# Changing a nanobody against dual specificity protein phosphatase 19

The target, dual specificity protein phosphatase 19: MDVMADVERTRLSEVTHVLNVAYGVSNLLPDQLVYKTLQILDIPDTDITSYLEECSGFIELARQQDGVVLVHCNAGVSRSSSVVIGYLMLREGLTFDDAYSQVKLARPSTRPNPGFYQQLQTYKP

The starting nanobody, numbered sequentially along its chain: QLQLVESGGGLVQAGGSMRLSCAASRNIDLALVGWHRQAPGKQRELVAKIRLERTRYADSVKGRFTISRDNTKNTVYLQMNSLKVEDTAVYYCAALLLSENKRYWGQGTQVTVSS

In silico complex, binder last:
């Protein structure tokens, strides 16, 4: 998979592009990776769907350049997973259930906060 | 500015071998470098890519083509073995400089595989 939400460090050597969606996170190795930062708060009232077009645009650009994208947040369970689920729905046409299952299989700790879950479940791309 | 110059193309018999070179005008040690090809009437397709020590190949060339690099020469190679007529195309080198978020292309080299 060319797009992944926070993974174990053994996979980081594959990454060319990083989408940081955590608040206050510094980008490491700026000369070796392509970075984009969107500061998203991990609270249920945050409108996660409002970020999906911009996030998906970065992911698509990276994939068109034959890169591998890491979507990163601090805990790696809510914000980054929600963005990848939303990307799969928006650009790959998956239903929420299929996108969620795919991301959960790749990262079992996936757990969007209840607000993000509900927003993605009703999201109509 | 980064210049990429492909060389090594030409005419080869089916079943033969050929090695393409992509010489860069500056350091590309950290770049994502790829070989693409475009056959007449077809879209340009990725053939192989290399970054650091990792390589990836299109299914159509796995086991026959090998991408490699010599960082002392700022050069990336594509070794093509067991060539088929369907490998006939213009081959392009591309380098994505991650620090600049910019991809550079060479002008291409023709590979023609005759039966």
């Amino acid at each position: 998979m060319d797009v992944m939400a926070d993974v174990e460090r053994t996979r980081l050597s594959e990454v060319t592009h990083v989408l940081n969606v955590a608040y206050g996170v510094s980008n490491l190795l700026p000369d070796q990776l392509v970075y984009k930062t969107l500061q998203i708060l991990d609270i249920p009232d945050t409108d996660i769907t409002s970020y999906l077009e911009e996030c998906s645009g970065f992911i698509e650009l990276a994939r068109q350049q034959d890169g591998v994208v890491l979507v990163h947040c601090n805990a790696g369970v809510s914000r980054s997973s929600s963005v990848v689920i939303g990307y799969l729905m928006l650009r790959e046409g998956l239903t929420f259930d299929d996108a969620y299952s795919q991301v959960k299989l790749a990262r079992p700790s996936t757990r969007p906060n209840p607000g993000f879950y509900q927003q993605l479940q009703t999201y109509k791309p | 500015q980064l210049q990429l110059v492909e060389s090594g193309g030409g005419l080869v018999q089916a079943g033969g071998s050929m090695r393409l070179s992509c010489a860069a005008s500056r350091n590309i040690d950290l770049a994502l470098v790829g070989w693409h090809r475009q056959a007449p009437g077809k879209q340009r397709e990725l053939v192989a890519k290399i970054r650091l020590e990792r390589t990836r190949y299109a299914d159509s060339v796995k086991g026959r083509f090998t991408i490699s690099r010599d960082n002392t020469k700022n050069t990336v190679y594509l070794q093509m073995n067991s060539l088929k007529v369907e490998d006939t195309a213009v081959y392009y080198c591309a380098a994505l400089l991650l620090s600049e978020n910019k991809r550079y292309w060479g002008q291409g080299t023709q590979v023609t595989v005759s039966s």

All structures and effects on binding here are computed predictions, not measurements.

## Trial 1: arginine 56 to leucine, leucine 98 to tyrosine, arginine 103 to glycine

How does the binder respond to one change in CDR2 and two in CDR3?

Prediction: Predicted affinity decreases sharply, and no reliable binding arrangement emerges. In the parent, Arg103 forms a salt bridge with target Asp66 and a hydrogen bond to the Gln65 backbone, both beyond glycine's reach. Binder Leu98 nestles against target Thr16, Gln32 and Val34, where tyrosine may be too large, while binder Arg56 only grazes target Glu14.

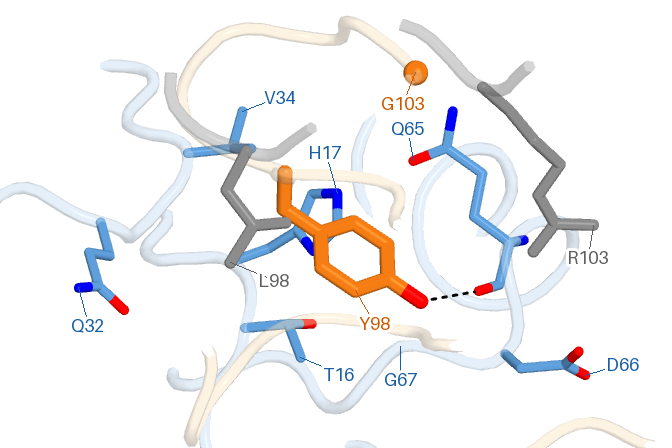
Leucine 98 to tyrosine and arginine 103 to glycine, with old side chains gray, new ones orange, and target residues including Val34 and Asp66 blue. Each close-up shows one of several predicted models, with close polar atoms joined by dashes; only those that persist from model to model count as bonds in the text.

## Trial 2: leucine 30 to phenylalanine, leucine 96 to tyrosine, serine 99 to lysine

What do larger side chains do in CDR1 and CDR3?

Prediction: The variant is predicted to bind worse. The parent's Leu96 rests against target Gln65, while its Leu30 and Ser99 brush target Asp31. Added bulk may crowd these sites, but the new contacts are uncertain.

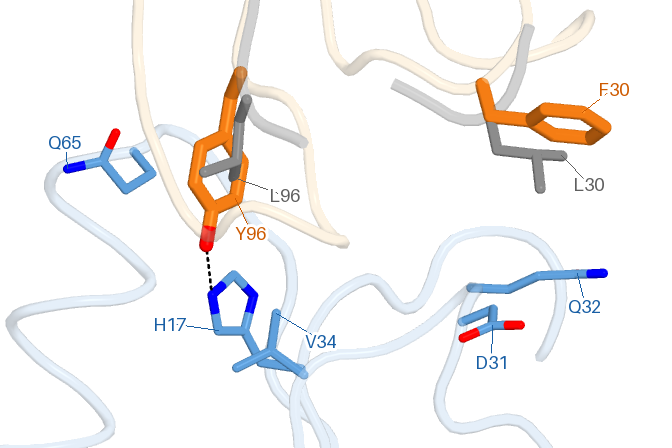
Leucine 96 to tyrosine and leucine 30 to phenylalanine near target Asp31, Gln32 and Gln65.

## Trial 3: arginine 51 to histidine, leucine 96 to isoleucine

What follows from shortening a CDR2 residue and reshaping one in CDR3?

Prediction: Binding is predicted to be far weaker, with no dependable placement. Binder Arg51 donates hydrogen bonds to the backbone of target Val15 and Gln32, which histidine probably cannot span. Isoleucine branches nearer the backbone than leucine and may also fit poorly against target Gln65.

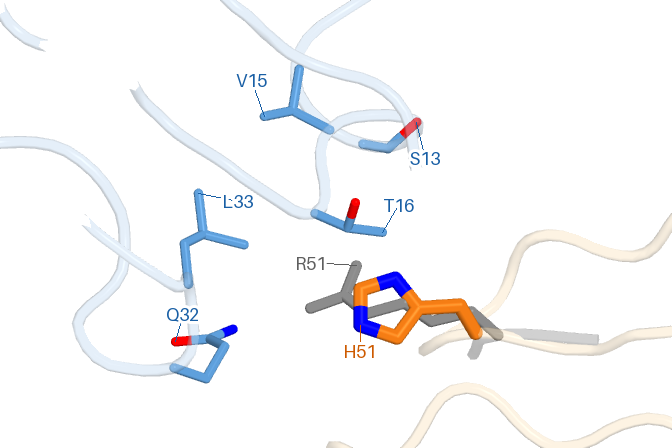
Arginine 51 to histidine near target Val15 and Gln32.

## Trial 4: leucine 98 to proline, arginine 103 to glutamine

How does CDR3 fare with a proline and one less charge?

Prediction: Predicted affinity increases, and this design becomes the parent. Where Leu98 touches target Thr16, Gln32 and Val34, Pro98 lies against target Gln32 and Leu33, and its ring may steady the loop. Binder Gln103 stays against target Gln65 and replaces the Asp66 salt bridge with a hydrogen bond. Either change could account for the gain.

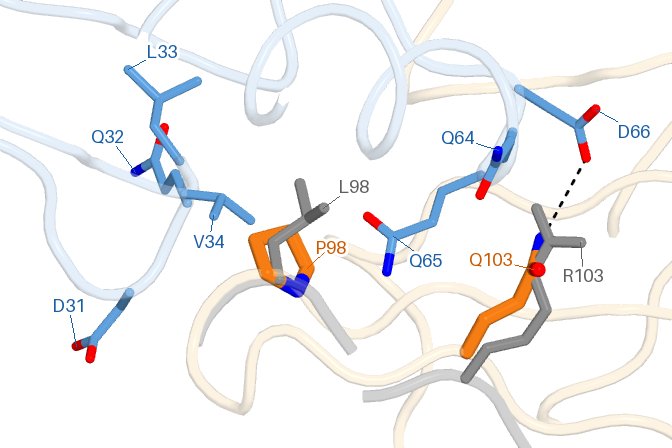
Leucine 98 to proline and arginine 103 to glutamine near target Gln32, Leu33, Gln65 and Asp66.

## Trial 5: lysine 49 to phenylalanine, serine 99 to tyrosine, glutamine 103 to leucine

What if CDR2 and CDR3 become more hydrophobic?

Prediction: The design is predicted to bind much worse, and its position is uncertain. Binder Lys49 hydrogen-bonds to the backbone of target Asp66, and binder Gln103 bonds to the same residue; neither replacement side chain can do so. Binder Ser99 only skims target Pro30 and Asp31.

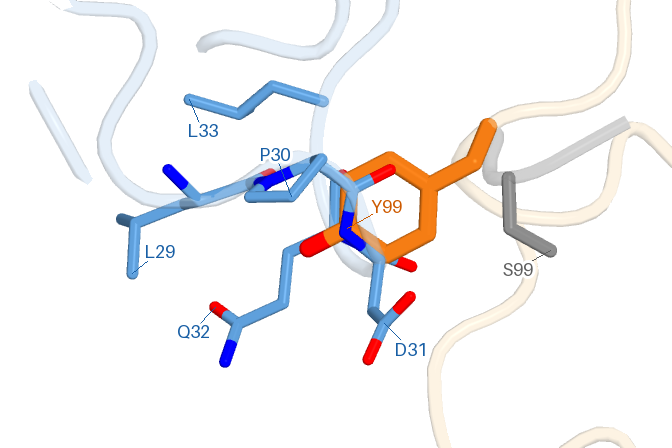
Serine 99 to tyrosine, overlaid on the parent's pose near target Pro30 and Asp31.

## Trial 6: proline 98 to serine, serine 99 to tryptophan

How do these neighbouring CDR3 changes affect binding?

Prediction: Predicted affinity falls steeply, leaving no trustworthy arrangement. Serine removes the proline ring that meets target Gln32 and Leu33 and may loosen the loop. Tryptophan may be too bulky beside target Asp31.

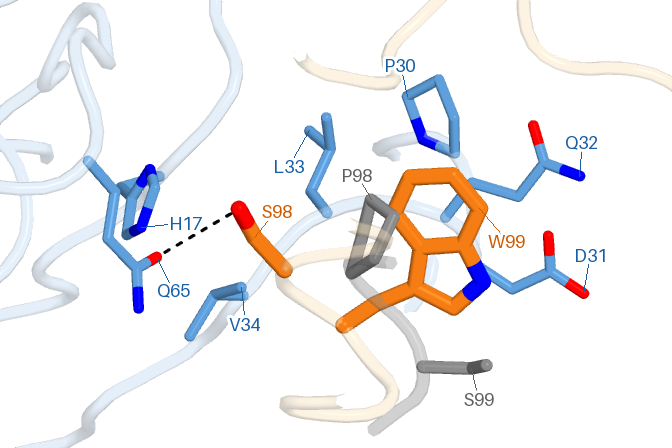
Proline 98 to serine and serine 99 to tryptophan near target Asp31, Gln32 and Leu33.

## Trial 7: arginine 51 to methionine, glutamine 103 to lysine

What happens when CDR2 loses a positive charge and CDR3 gains one?

Prediction: The variant is predicted to bind far more weakly and cannot be placed reliably. Methionine cannot reproduce Arg51's hydrogen bonds to the target backbone. That seems the likelier cause, since lysine is chemically suited to target Asp66.

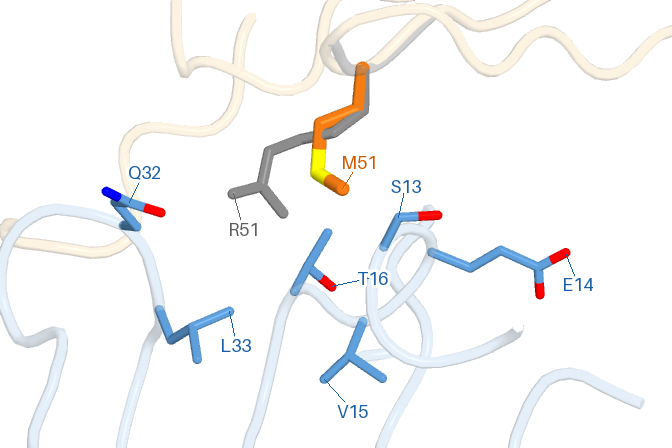
Arginine 51 to methionine, overlaid on the parent's pose near target Val15, Thr16 and Gln32.

## Trial 8: lysine 49 to tryptophan, arginine 54 to lysine

How does CDR2 respond to a large ring and a different basic residue?

Prediction: Much weaker binding is predicted, with the new contacts unresolved. Tryptophan probably disrupts Lys49's hydrogen bond to the target Asp66 backbone. Binder Arg54 bonds to target Ser13 and pairs with Glu14; lysine keeps its charge but not its geometry.

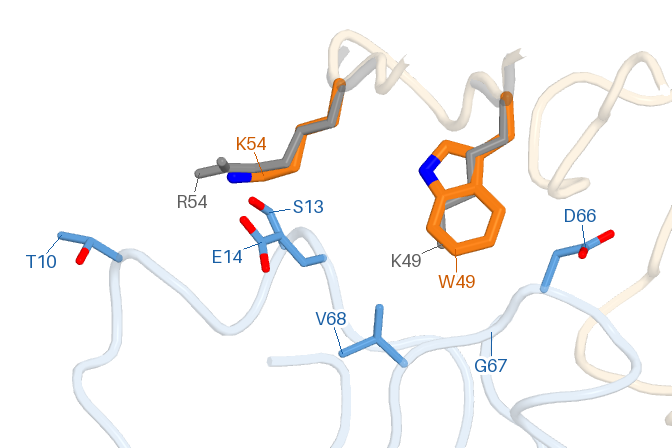
Arginine 54 to lysine and lysine 49 to tryptophan, overlaid on the parent's pose near target Glu14 and Asp66.

## Trial 9: leucine 30 to valine, glutamine 103 to serine

What do shorter side chains do in CDR1 and CDR3?

Prediction: Predicted affinity decreases greatly. Binder Val30 still meets target Gln32 but loses leucine's contact with Asp31. Binder Ser103 scarcely reaches target Gln65 and lacks the hydrogen bond to Asp66. Both replacements appear too short.

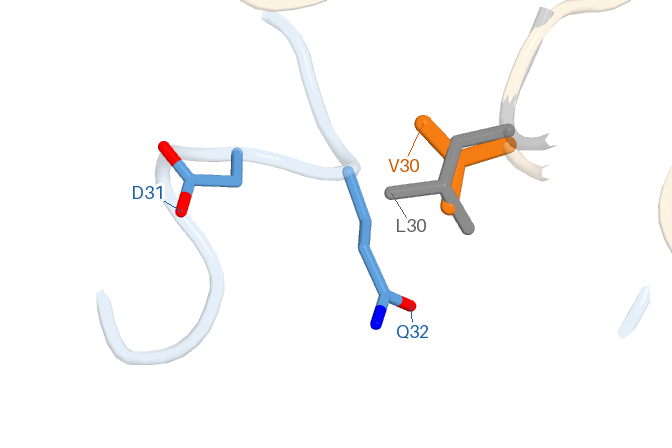
Leucine 30 to valine near target Asp31 and Gln32.

## Trial 10: leucine 30 to isoleucine, leucine 96 to isoleucine

Does side-chain branching matter in CDR1 and CDR3?

Prediction: This pair is predicted to bind far worse, without a settled pose. In the parent, Leu30 lies against target Asp31 and Gln32, and Leu96 against target Gln65. Size and hydrophobicity hardly change, so the contacts do not explain so large a loss.

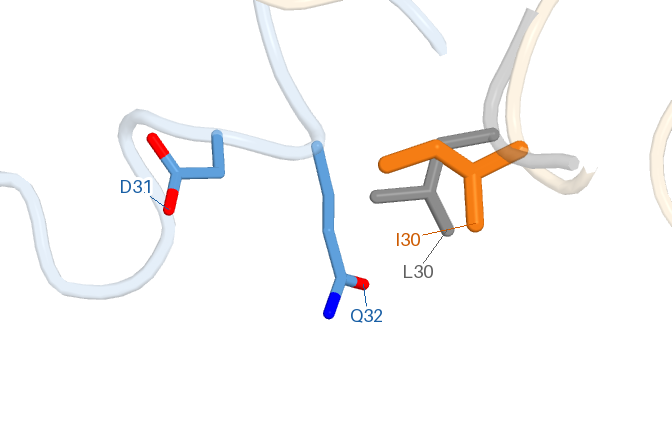
Leucine 30 to isoleucine, overlaid on the parent's pose near target Asp31 and Gln32.

## Trial 11: arginine 51 to tyrosine, arginine 54 to leucine, asparagine 101 to arginine

What if two arginines leave CDR2 and one enters CDR3?

Prediction: Predicted affinity drops markedly, and the placement is unreliable. The changes remove the side chains that bond to target Val15, Gln32, Ser13 and Glu14, plausibly releasing CDR2. Binder Asn101 touches target Val34, which offers arginine no opposite charge.

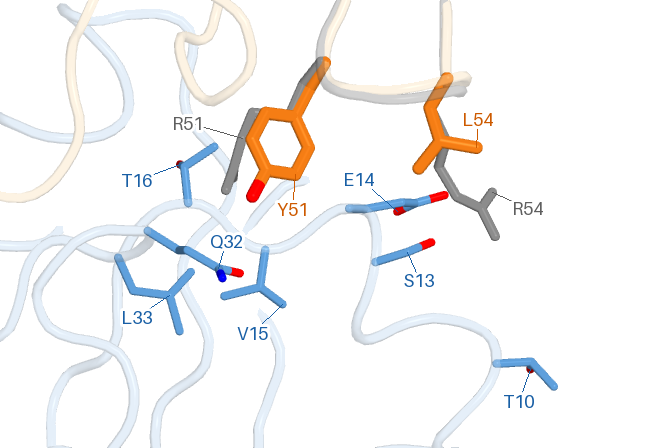
Arginine 51 to tyrosine and arginine 54 to leucine, overlaid on the parent's pose near target Glu14, Val15 and Gln32.

## Trial 12: leucine 52 to phenylalanine, leucine 96 to phenylalanine, glutamine 103 to lysine

What comes of aromatic rings in CDR2 and CDR3, plus a positive charge?

Prediction: The design is predicted to bind more tightly and becomes the parent. Binder Phe52 reaches target Ser13, whereas leucine makes no lasting contact. Binder Phe96 keeps target Gln65 and adds His17 and Val34, suggesting that a flat ring covers this patch well. Binder Lys103 turns the hydrogen bond with target Asp66 into a salt bridge. All three may contribute, although binder Arg56 now sits near the similarly charged target Arg11.

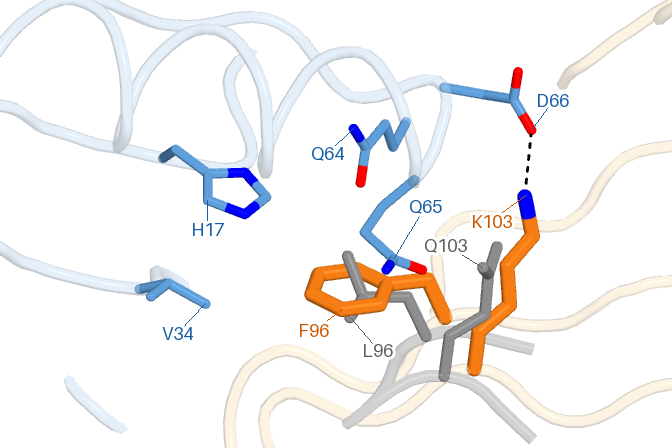
Glutamine 103 to lysine and leucine 96 to phenylalanine near target His17, Val34, Gln65 and Asp66.

## Trial 13: serine 99 to glycine, lysine 103 to glutamine

How does a more flexible, less positive CDR3 behave?

Prediction: Predicted affinity decreases. Binder Gly99 exchanges serine's packing against target Asp31 for a hydrogen bond between backbones. Binder Gln103 still touches target Gln65 but gives up the Asp66 salt bridge, a plausible cost alongside the added flexibility.

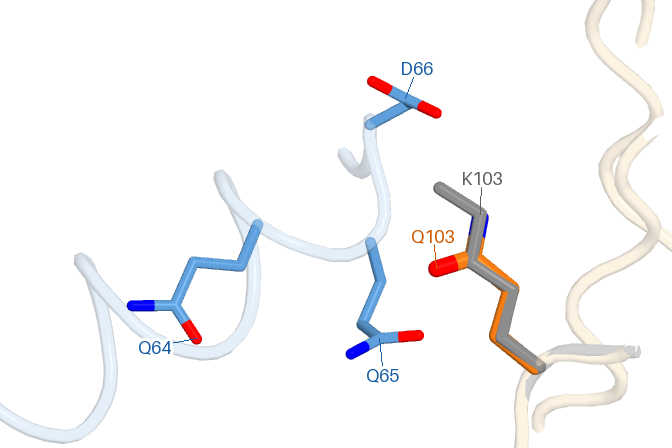
Lysine 103 to glutamine near target Gln65 and Asp66.

## Trial 14: arginine 54 to serine, lysine 103 to arginine

What if CDR2 gives up an arginine while CDR3 takes one?

Prediction: The variant is predicted to bind better, and both changes pass into the parent. Binder Arg103 keeps the salt bridge with target Asp66 and adds hydrogen bonds to Gln65 and the backbone of Gln64 and Gln65. Binder Ser54 only brushes target Ser13 and Glu14, losing a salt bridge. The bonds from Arg103's forked tip may outweigh that loss.

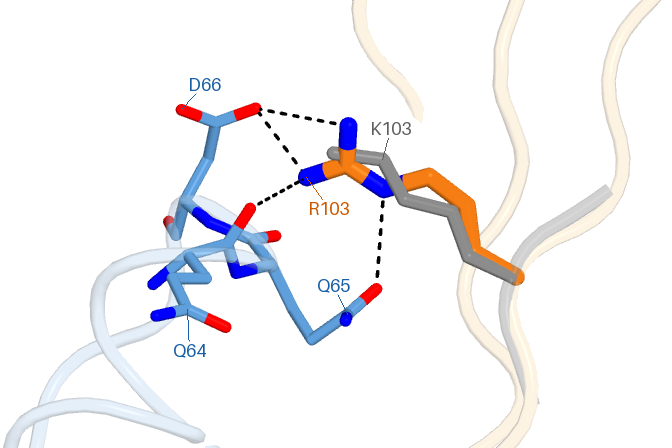
Lysine 103 to arginine near target Gln64, Gln65 and Asp66.

## Trial 15: arginine 51 to isoleucine, serine 99 to asparagine, arginine 103 to leucine

How do two nonpolar residues and an amide fare in CDR2 and CDR3?

Prediction: Binding is predicted to be much worse, with no credible pose. Nonpolar side chains cannot replace either arginine's hydrogen bonds or the salt bridge to target Asp66. This probably matters more than replacing Ser99 beside target Asp31.

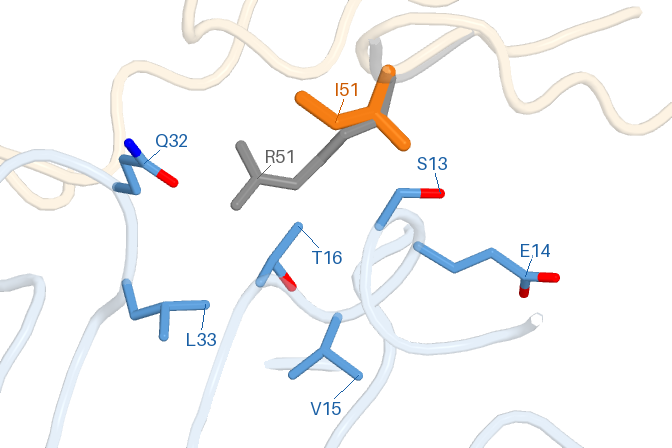
Arginine 51 to isoleucine, overlaid on the parent's pose near target Val15 and Gln32.

## Trial 16: leucine 32 to asparagine, phenylalanine 96 to leucine, serine 99 to leucine

What do a polar CDR1 residue and two CDR3 leucines bring?

Prediction: Predicted affinity decreases substantially, and the new contacts are unclear. Asparagine may spoil Leu32's fit against target Thr16 and Asp66. The binder also loses the ring that reaches target His17 and Val34, and replaces serine with a greasy side chain beside target Asp31.

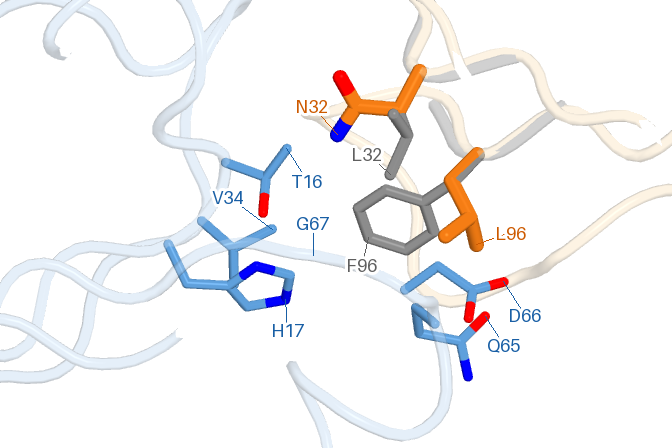
Leucine 32 to asparagine and phenylalanine 96 to leucine, overlaid on the parent's pose near target Thr16, His17 and Asp66.

## Trial 17: arginine 56 to serine, arginine 103 to leucine

What happens when CDR2 and CDR3 each shed a charge?

Prediction: The design is predicted to bind far more weakly. Binder Ser56 escapes the like charge of target Arg11 but loses a salt bridge with Glu14. Binder Leu103 merely grazes target Gln64 and Gln65, with none of arginine's polar bonds. These losses apparently exceed any relief from repulsion.

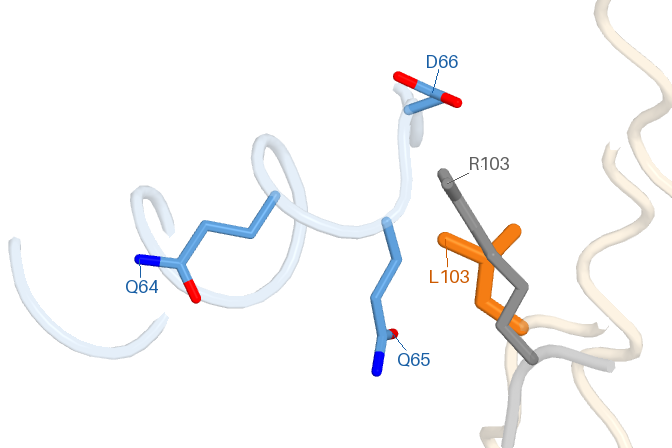
Arginine 103 to leucine near target Gln64, Gln65 and Asp66.

## Trial 18: leucine 30 to lysine, proline 98 to leucine, arginine 103 to tyrosine

How does a new CDR1 charge combine with a more hydrophobic CDR3?

Prediction: Predicted affinity is far lower, and the arrangement is in doubt. Tyrosine cannot form Arg103's salt bridge with target Asp66, and leucine lacks proline's constraint on the loop. Lysine may also disturb Leu30's packing against target Asp31 and Gln32.

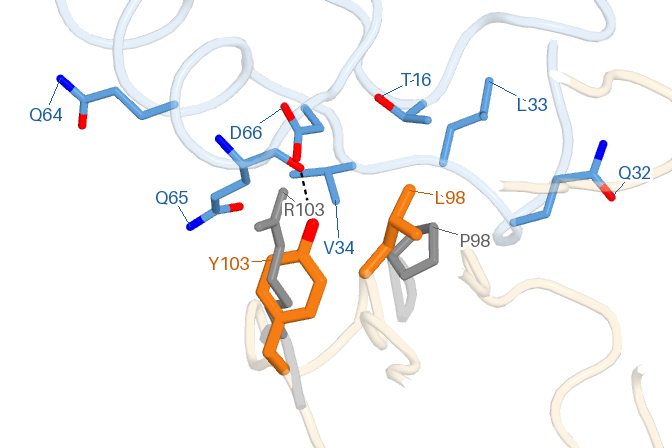
Proline 98 to leucine and arginine 103 to tyrosine near target Gln32, Leu33 and Asp66.

## Which design comes out best?

The design from trial 14, which builds on trials 4 and 12, is predicted to bind far better than the start. It differs by Phe52, Ser54, Phe96 and Pro98, with position 103 back at arginine, and its modelled interface is confident.

Its sequence: QLQLVESGGGLVQAGGSMRLSCAASRNIDLALVGWHRQAPGKQRELVAKIRFESTRYADSVKGRFTISRDNTKNTVYLQMNSLKVEDTAVYYCAAFLPSENKRYWGQGTQVTVSS

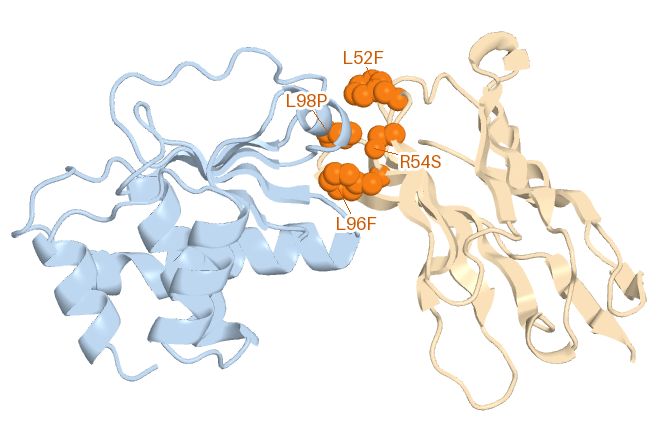
The final complex, with the target pale blue, the binder pale orange and side chains that differ from the start as orange spheres.

## What does this target want from a binder?

The predictions favor hydrogen-bond donors for the target's exposed backbone and acidic Asp66. Binder His36, Lys49 and Arg103 all bond to that residue, with binder Leu32 and Leu46 packed against it. A long, positive side chain appears to suit position 103, especially arginine, though glutamine serves in one improved design. Binder Arg51 holds the backbone of target Val15 and Gln32.

Around these bonds, the favored binder has Phe96 over target His17, Val34 and Gln65, Phe52 against target Ser13, and Pro98 against target Gln32 and Leu33. It keeps Leu30 and a small Ser99 beside target Asp31, and can do without arginine at 54.

The predictions disfavor designs that replace Arg51, put aromatic rings at 49, or place small or hydrophobic residues at 103. Because every trial combines changes, these preferences for single positions remain inferences.